Changing a minibinder against the FAD assembly factor SdhE

The target is the FAD assembly factor SdhE from Hyphomicrobiales.

Target sequence: MTADNAPESPRTVRLKRLKYQSWHRGTKEMDLIFGHFANQEMENLTEEELQQFEALLEVLDTTAYNWICGVEKTPEEFNTPLFKRICSFKQLKGTVLRDDL

Starting minibinder sequence: SEGERLFRRIERQLDLSDPEVREMAERAARILDAFQRVNPGASAEEIEDKGRFFYLLHALVWLEKQ

Computed backbone of the complex, before any changes:
């Protein structure tokens, strides 16, 4: 038996699951928002930020979308600096709007 | 930069005479309008940032359908 048969670490399993969940939402808008954020930022998140992201991924897409758009008030438990980064235009992978747009 | 190239590609892919592209733009405008009504204290900078966010998001959704 070789050590390369050892199970993946809990952290590796967790990150794989979260990236999959981020890209498999119920709407295309949410795929793009969560998926691009995960691809760009997830490996750099602190443990606290990862927990916040996990909790957000468990929210119904329609509800999360209304919070992200700002058309429904975000409960304080979700209104974190991480959430504000997700809401920022600058967090979309591979996109930077020109300043004049 | 890479982001500027992506944005230019998005703009060039948009056919503004296309009714679906106009619907996309109208949807973004309606969401921004709703944002302002829910957030009457929002700064001009926040409103601009949200407008850019909604525009890019809907443009990306449209481009994926092509």

No experiment stands behind the structures and binding outcomes described here; all are computed predictions.

The first variant, K50L+E64G, changes two residues in the binder's third helix and comes out behind the starting design in the prediction. K50 donates a hydrogen bond to the backbone of target I68, whereas leucine has no side-chain donor and only grazes target I68 and C69. Binder E64 lightly touches target K28 and L32, and glycine gives up those contacts while generally weakening a helix. Either change could be responsible, and the starting design remains the incumbent, the best design so far.

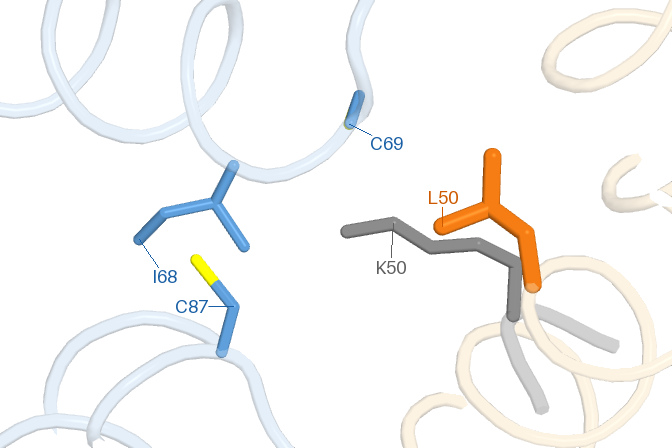
K50L near target I68, C69 and C87, with the old side chain in gray, the new one in orange and target residues in blue. These views use one predicted model apiece and draw its polar contacts as dashes; only those that persist from model to model count as bonds in the text.

With F35Q, in the binder's second helix, predicted binding is reduced. The phenylalanine lies against target G70, where the absence of a side chain lets a flat ring approach the backbone. Glutamine instead makes a hydrogen bond to the backbone of target C69, and the binder shifts position. Some contacts form elsewhere, but binder N39 and K50 lose their hydrogen bonds to the target backbone, and binder F53 leaves target I33. The new bond seems a poor exchange for the old arrangement.

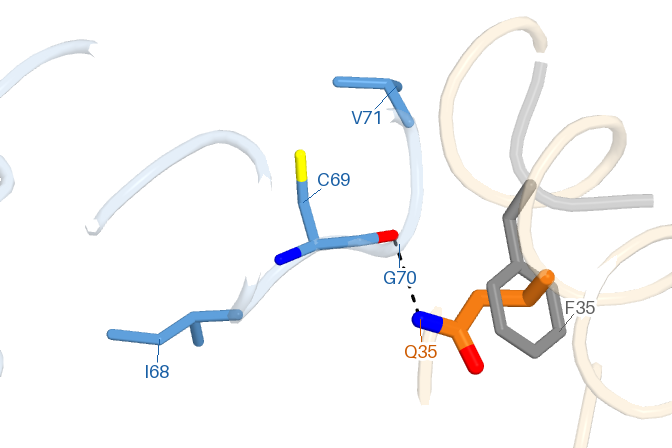
F35Q beside target I68, C69, G70 and V71.

V38A, near the end of the second helix, is predicted to be advantageous. Both valine and alanine rest against target V71, so the contacts do not explain the gain. Alanine suits a helix better than valine, which branches close to the backbone, and its methyl group may be all this spot needs. The variant becomes the incumbent.

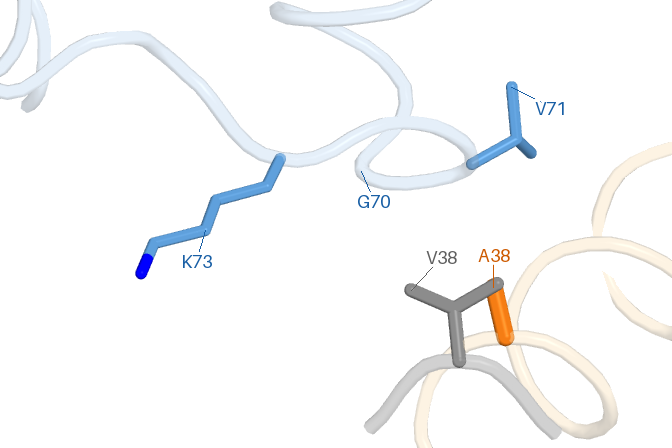
V38A with target G70, V71 and K73.

The pair M24F+F54L comes out ahead in the prediction. Position 24, in the second helix, has no lasting contact with the target as either residue. In the third helix, leucine takes over the phenylalanine's contact with target C69. Binder K50 now also touches C69, and binder H58 gains a hydrogen bond to target Y65 as binder L57 loses contact with that tyrosine. The smaller leucine may let its neighbors settle differently, but F24 could also help through the binder's own fold. Neither can be credited alone, and both are carried forward.

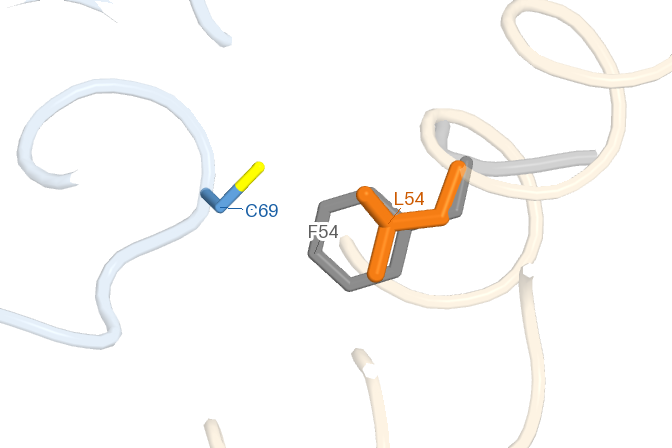
F54L against target C69.

A38P is predicted to diminish binding. Proline still touches target V71, so the cause is not evident from the contacts. It lacks the backbone amide hydrogen that a helix needs, however, and may distort the turn leading to binder N39. The incumbent keeps its alanine.

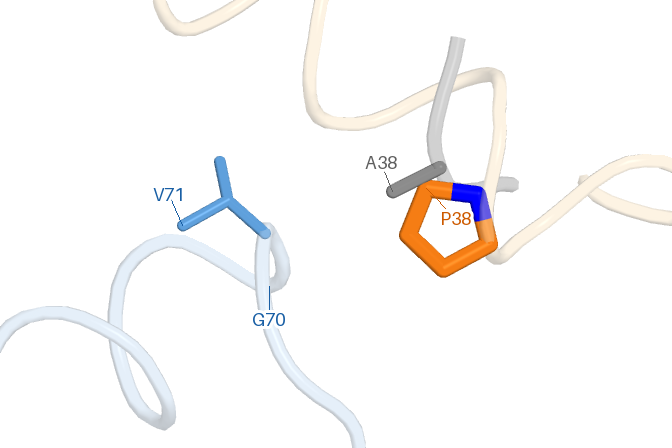
A38P next to target G70 and V71.

K50E is predicted to be severely damaging. The incumbent's lysine bonds to the backbone of target I68 and lies against target C69, while glutamate only brushes C69. A carboxylate cannot donate a hydrogen bond and is repelled by backbone carbonyl oxygens. Gains elsewhere, including a salt bridge from binder E64 to target K28, do not compensate. As the leucine variant also suggests, this position appears to need a donor, preferably a positively charged one.

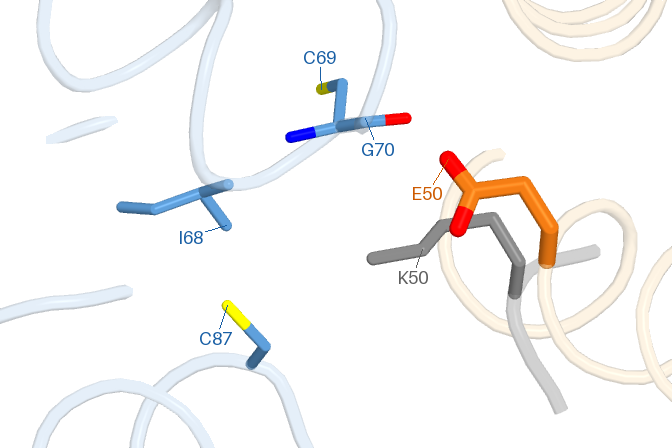
K50E among target I68, C69, G70 and C87.

L57V, in the middle of the third helix, is inferior by the score. Valine reaches the same target residues as leucine, E29 and I33, although farther along the helix binder E64 loses contact with target K28. Being shorter and less suited to a helix, valine probably fills this space less well. Two side chains can touch the same partners without fitting them equally.

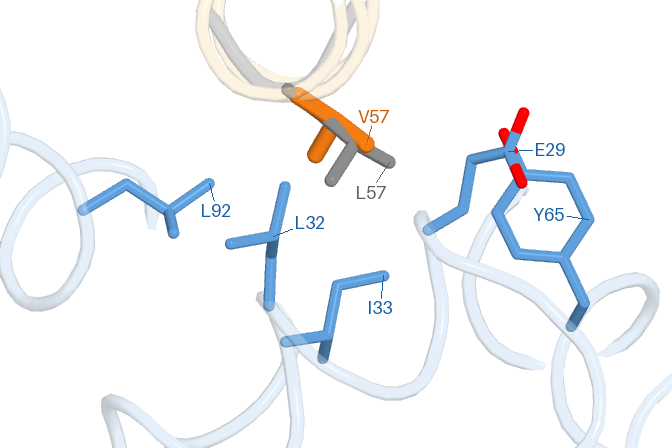
L57V with target E29, L32, I33, Y65 and L92.

For F35L+L56V, predicted binding is sharply reduced. In the incumbent, F35 covers target G70, and L56 sits against target F89, L92 and K93. The variant cannot be placed on the target with confidence, so its contacts cannot be described. Trimming two hydrophobic side chains on different helices may remove too much support at once, but the share of each is unknown.

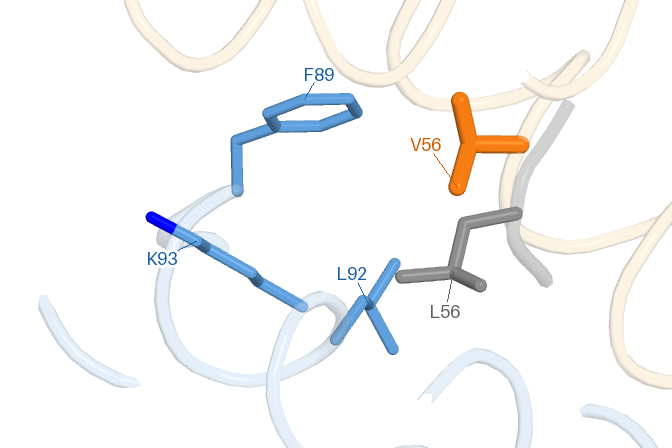
L56V shown with target F89, L92 and K93.

A34S, in the second helix, leaves predicted binding essentially unchanged. Serine touches target V71 just as alanine does, and its hydroxyl finds no hydrogen-bond partner on the target. A small polar group seems acceptable here without adding anything, and A34 stays in the incumbent.

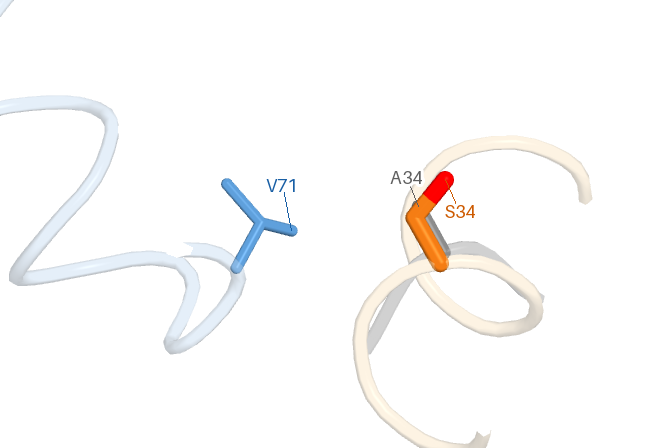
A34S beside target V71.

The combination I31M+R52V falls behind in the prediction. In the second helix, methionine preserves the isoleucine's contact with target C69 and extends to target Y65, while binder H58 loses its hydrogen bond to that same tyrosine. In the third helix, valine touches target F89 as arginine does, but offers less surface and no charge. The first helix gains contacts with target K93 and L97, to no net benefit. Methionine may disturb the bond to Y65, or valine may be too short; the pair cannot distinguish these explanations.

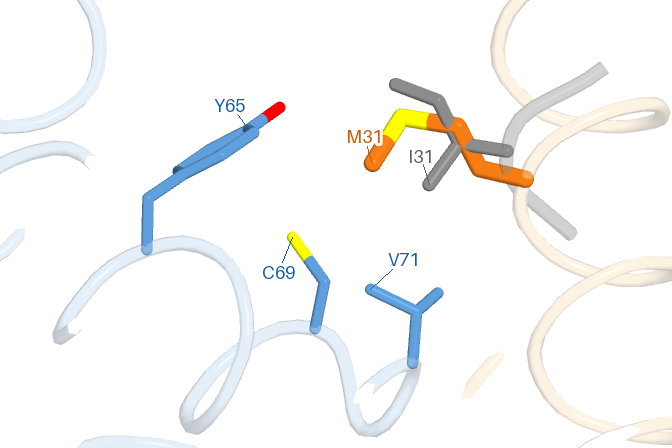
I31M near target Y65, C69 and V71.

L56F is predicted to be tolerated, ranking about level with the incumbent. Leucine touches target F89, L92 and K93, whereas phenylalanine keeps only F89. Elsewhere, binder L57 gains target L32 and binder E64 loses target K28. Contact between two aromatic rings may make up for the narrower reach, but with no clear gain, L56 is retained.

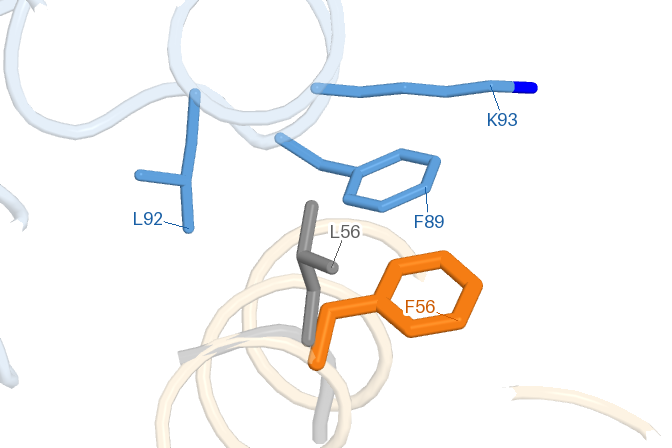
L56F with target F89, L92 and K93.

L60E, one helical turn farther along, is predicted to be damaging. Leucine makes a hydrophobic contact with target V96, while glutamate lies against target L32 and forms a hydrogen bond with target H36. Binder L56 also loses target L92 and K93, although binder E64 gains a salt bridge to target K28. The likely cost is that of placing a charge among nonpolar side chains, which the new polar bonds do not repay.

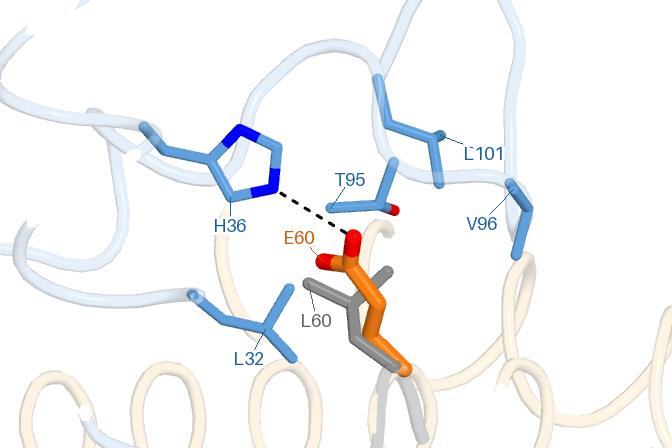
L60E among target L32, H36, T95, V96 and L101.

A34I+L57F is markedly inferior by the score. Isoleucine keeps the alanine's contact with target V71, and phenylalanine adds target Y65 to the leucine's partners, E29 and I33. The binder moves, however: its A38 leaves target V71, and its V61 and E64 both leave target K28. Extra bulk at one or both positions probably pushes the helices out of place. The incumbent stands.

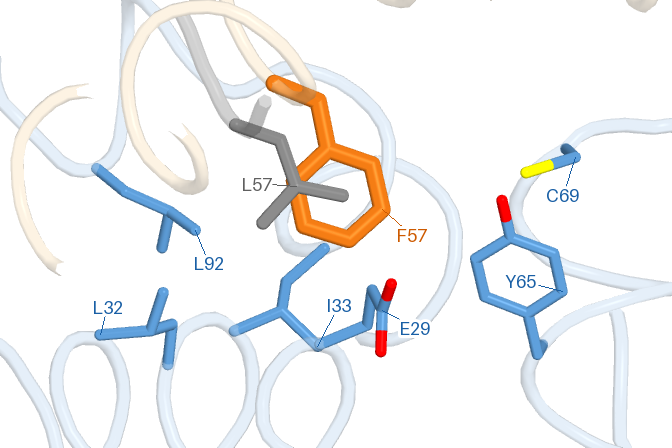
L57F with target E29, L32, I33, Y65, C69 and L92.

A59Y, in the third helix, is predicted to boost binding. Neither alanine nor tyrosine touches the target consistently, but F7 in the binder's first helix now reaches target F89. The effect thus appears indirect, perhaps because the large ring helps position the first helix. This variant is the new incumbent.

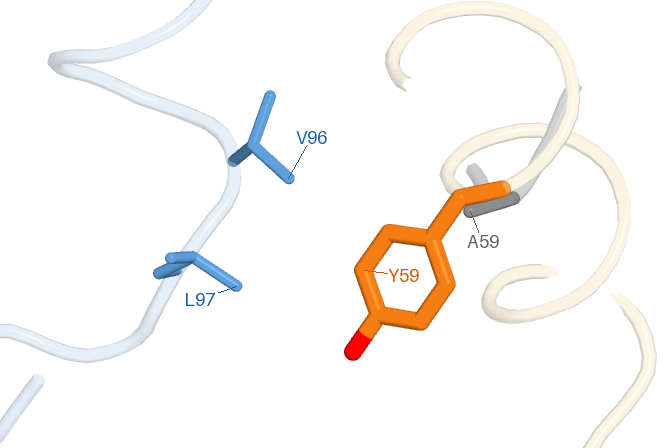
A59Y in the vicinity of target V96 and L97.

With A28Q, in the second helix, the design comes out behind in the prediction. Neither residue makes a stable contact with the target, yet binder R27 loses its salt bridge to target E29 and binder I31 loses target C69. New contacts from the third helix to target K28 and L32 do not restore the balance. Glutamine may crowd the binder's own structure and displace these neighbors, so A28 is kept.

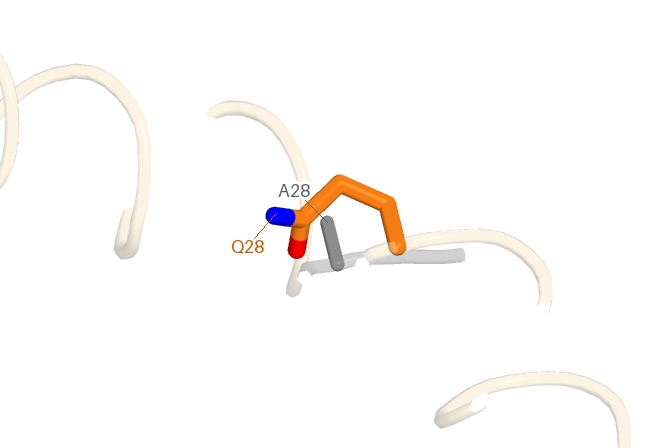
A28Q, with no target residue close enough to be drawn.

Predicted binding is reduced by A34F+R52L. The new phenylalanine still touches target V71, and the new leucine still touches target F89. The losses lie elsewhere: binder F7 leaves target F89, binder L56 leaves target K93, and the salt bridge between binder R27 and target E29 breaks. A bulky ring at 34 or the removal of arginine at 52 could each unsettle the fit, and the incumbent is unchanged.

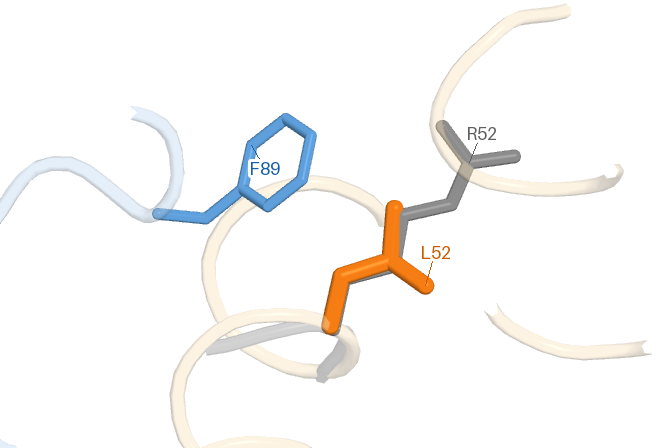
R52L against target F89.

The best design overall carries M24F+V38A+F54L+A59Y. It ranks far above the starting design, and its interface is predicted with confidence.

Final minibinder sequence: SEGERLFRRIERQLDLSDPEVREFAERAARILDAFQRANPGASAEEIEDKGRFLYLLHYLVWLEKQ

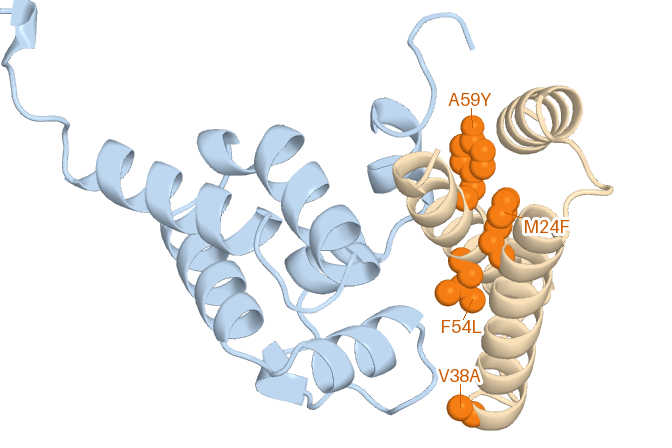
The whole final complex, with the target in pale blue, the binder in pale orange and the side chains that differ from the start as orange spheres.

For this target, the predictions favor a hydrophobic face on the binder's third helix. Binder F53, never itself changed, has the broadest reach, touching target I33, I68, C87, S88, F89 and L92. Around it, leucine or phenylalanine at 56 serves target F89, leucine at 57 fits target E29 and I33, and leucine at 60 meets target V96. Binder L54 covers target C69, and binder V61 rests on target K28, E29 and L32. Shortening 57 to valine or putting glutamate at 60 is disfavored.

Along target residues 68 to 71, the predictions favor backbone hydrogen bonds and a close fit. Binder K50 bonds to I68, binder N39 bonds to G70, and the ring of binder F35 lies over that glycine. Against target V71, small residues do well: alanine at 38, and alanine or serine at 34. Glutamate at 50 is especially to be avoided, as are glutamine at 35 and proline at 38. Bulk at 34 and the loss of R52 are also suspect, though each appears only in paired changes.

The modelled interface is completed by salt bridges from binder R27 to target E29 and from binder E2 to target K93, a hydrogen bond from binder H58 to target Y65, and first-helix contacts around target F89. Positions without steady target contacts matter too, with alanine favored over glutamine at 28 and tyrosine over alanine at 59. Throughout, the predictions tend to disfavor changes that gain a new contact by disturbing established ones.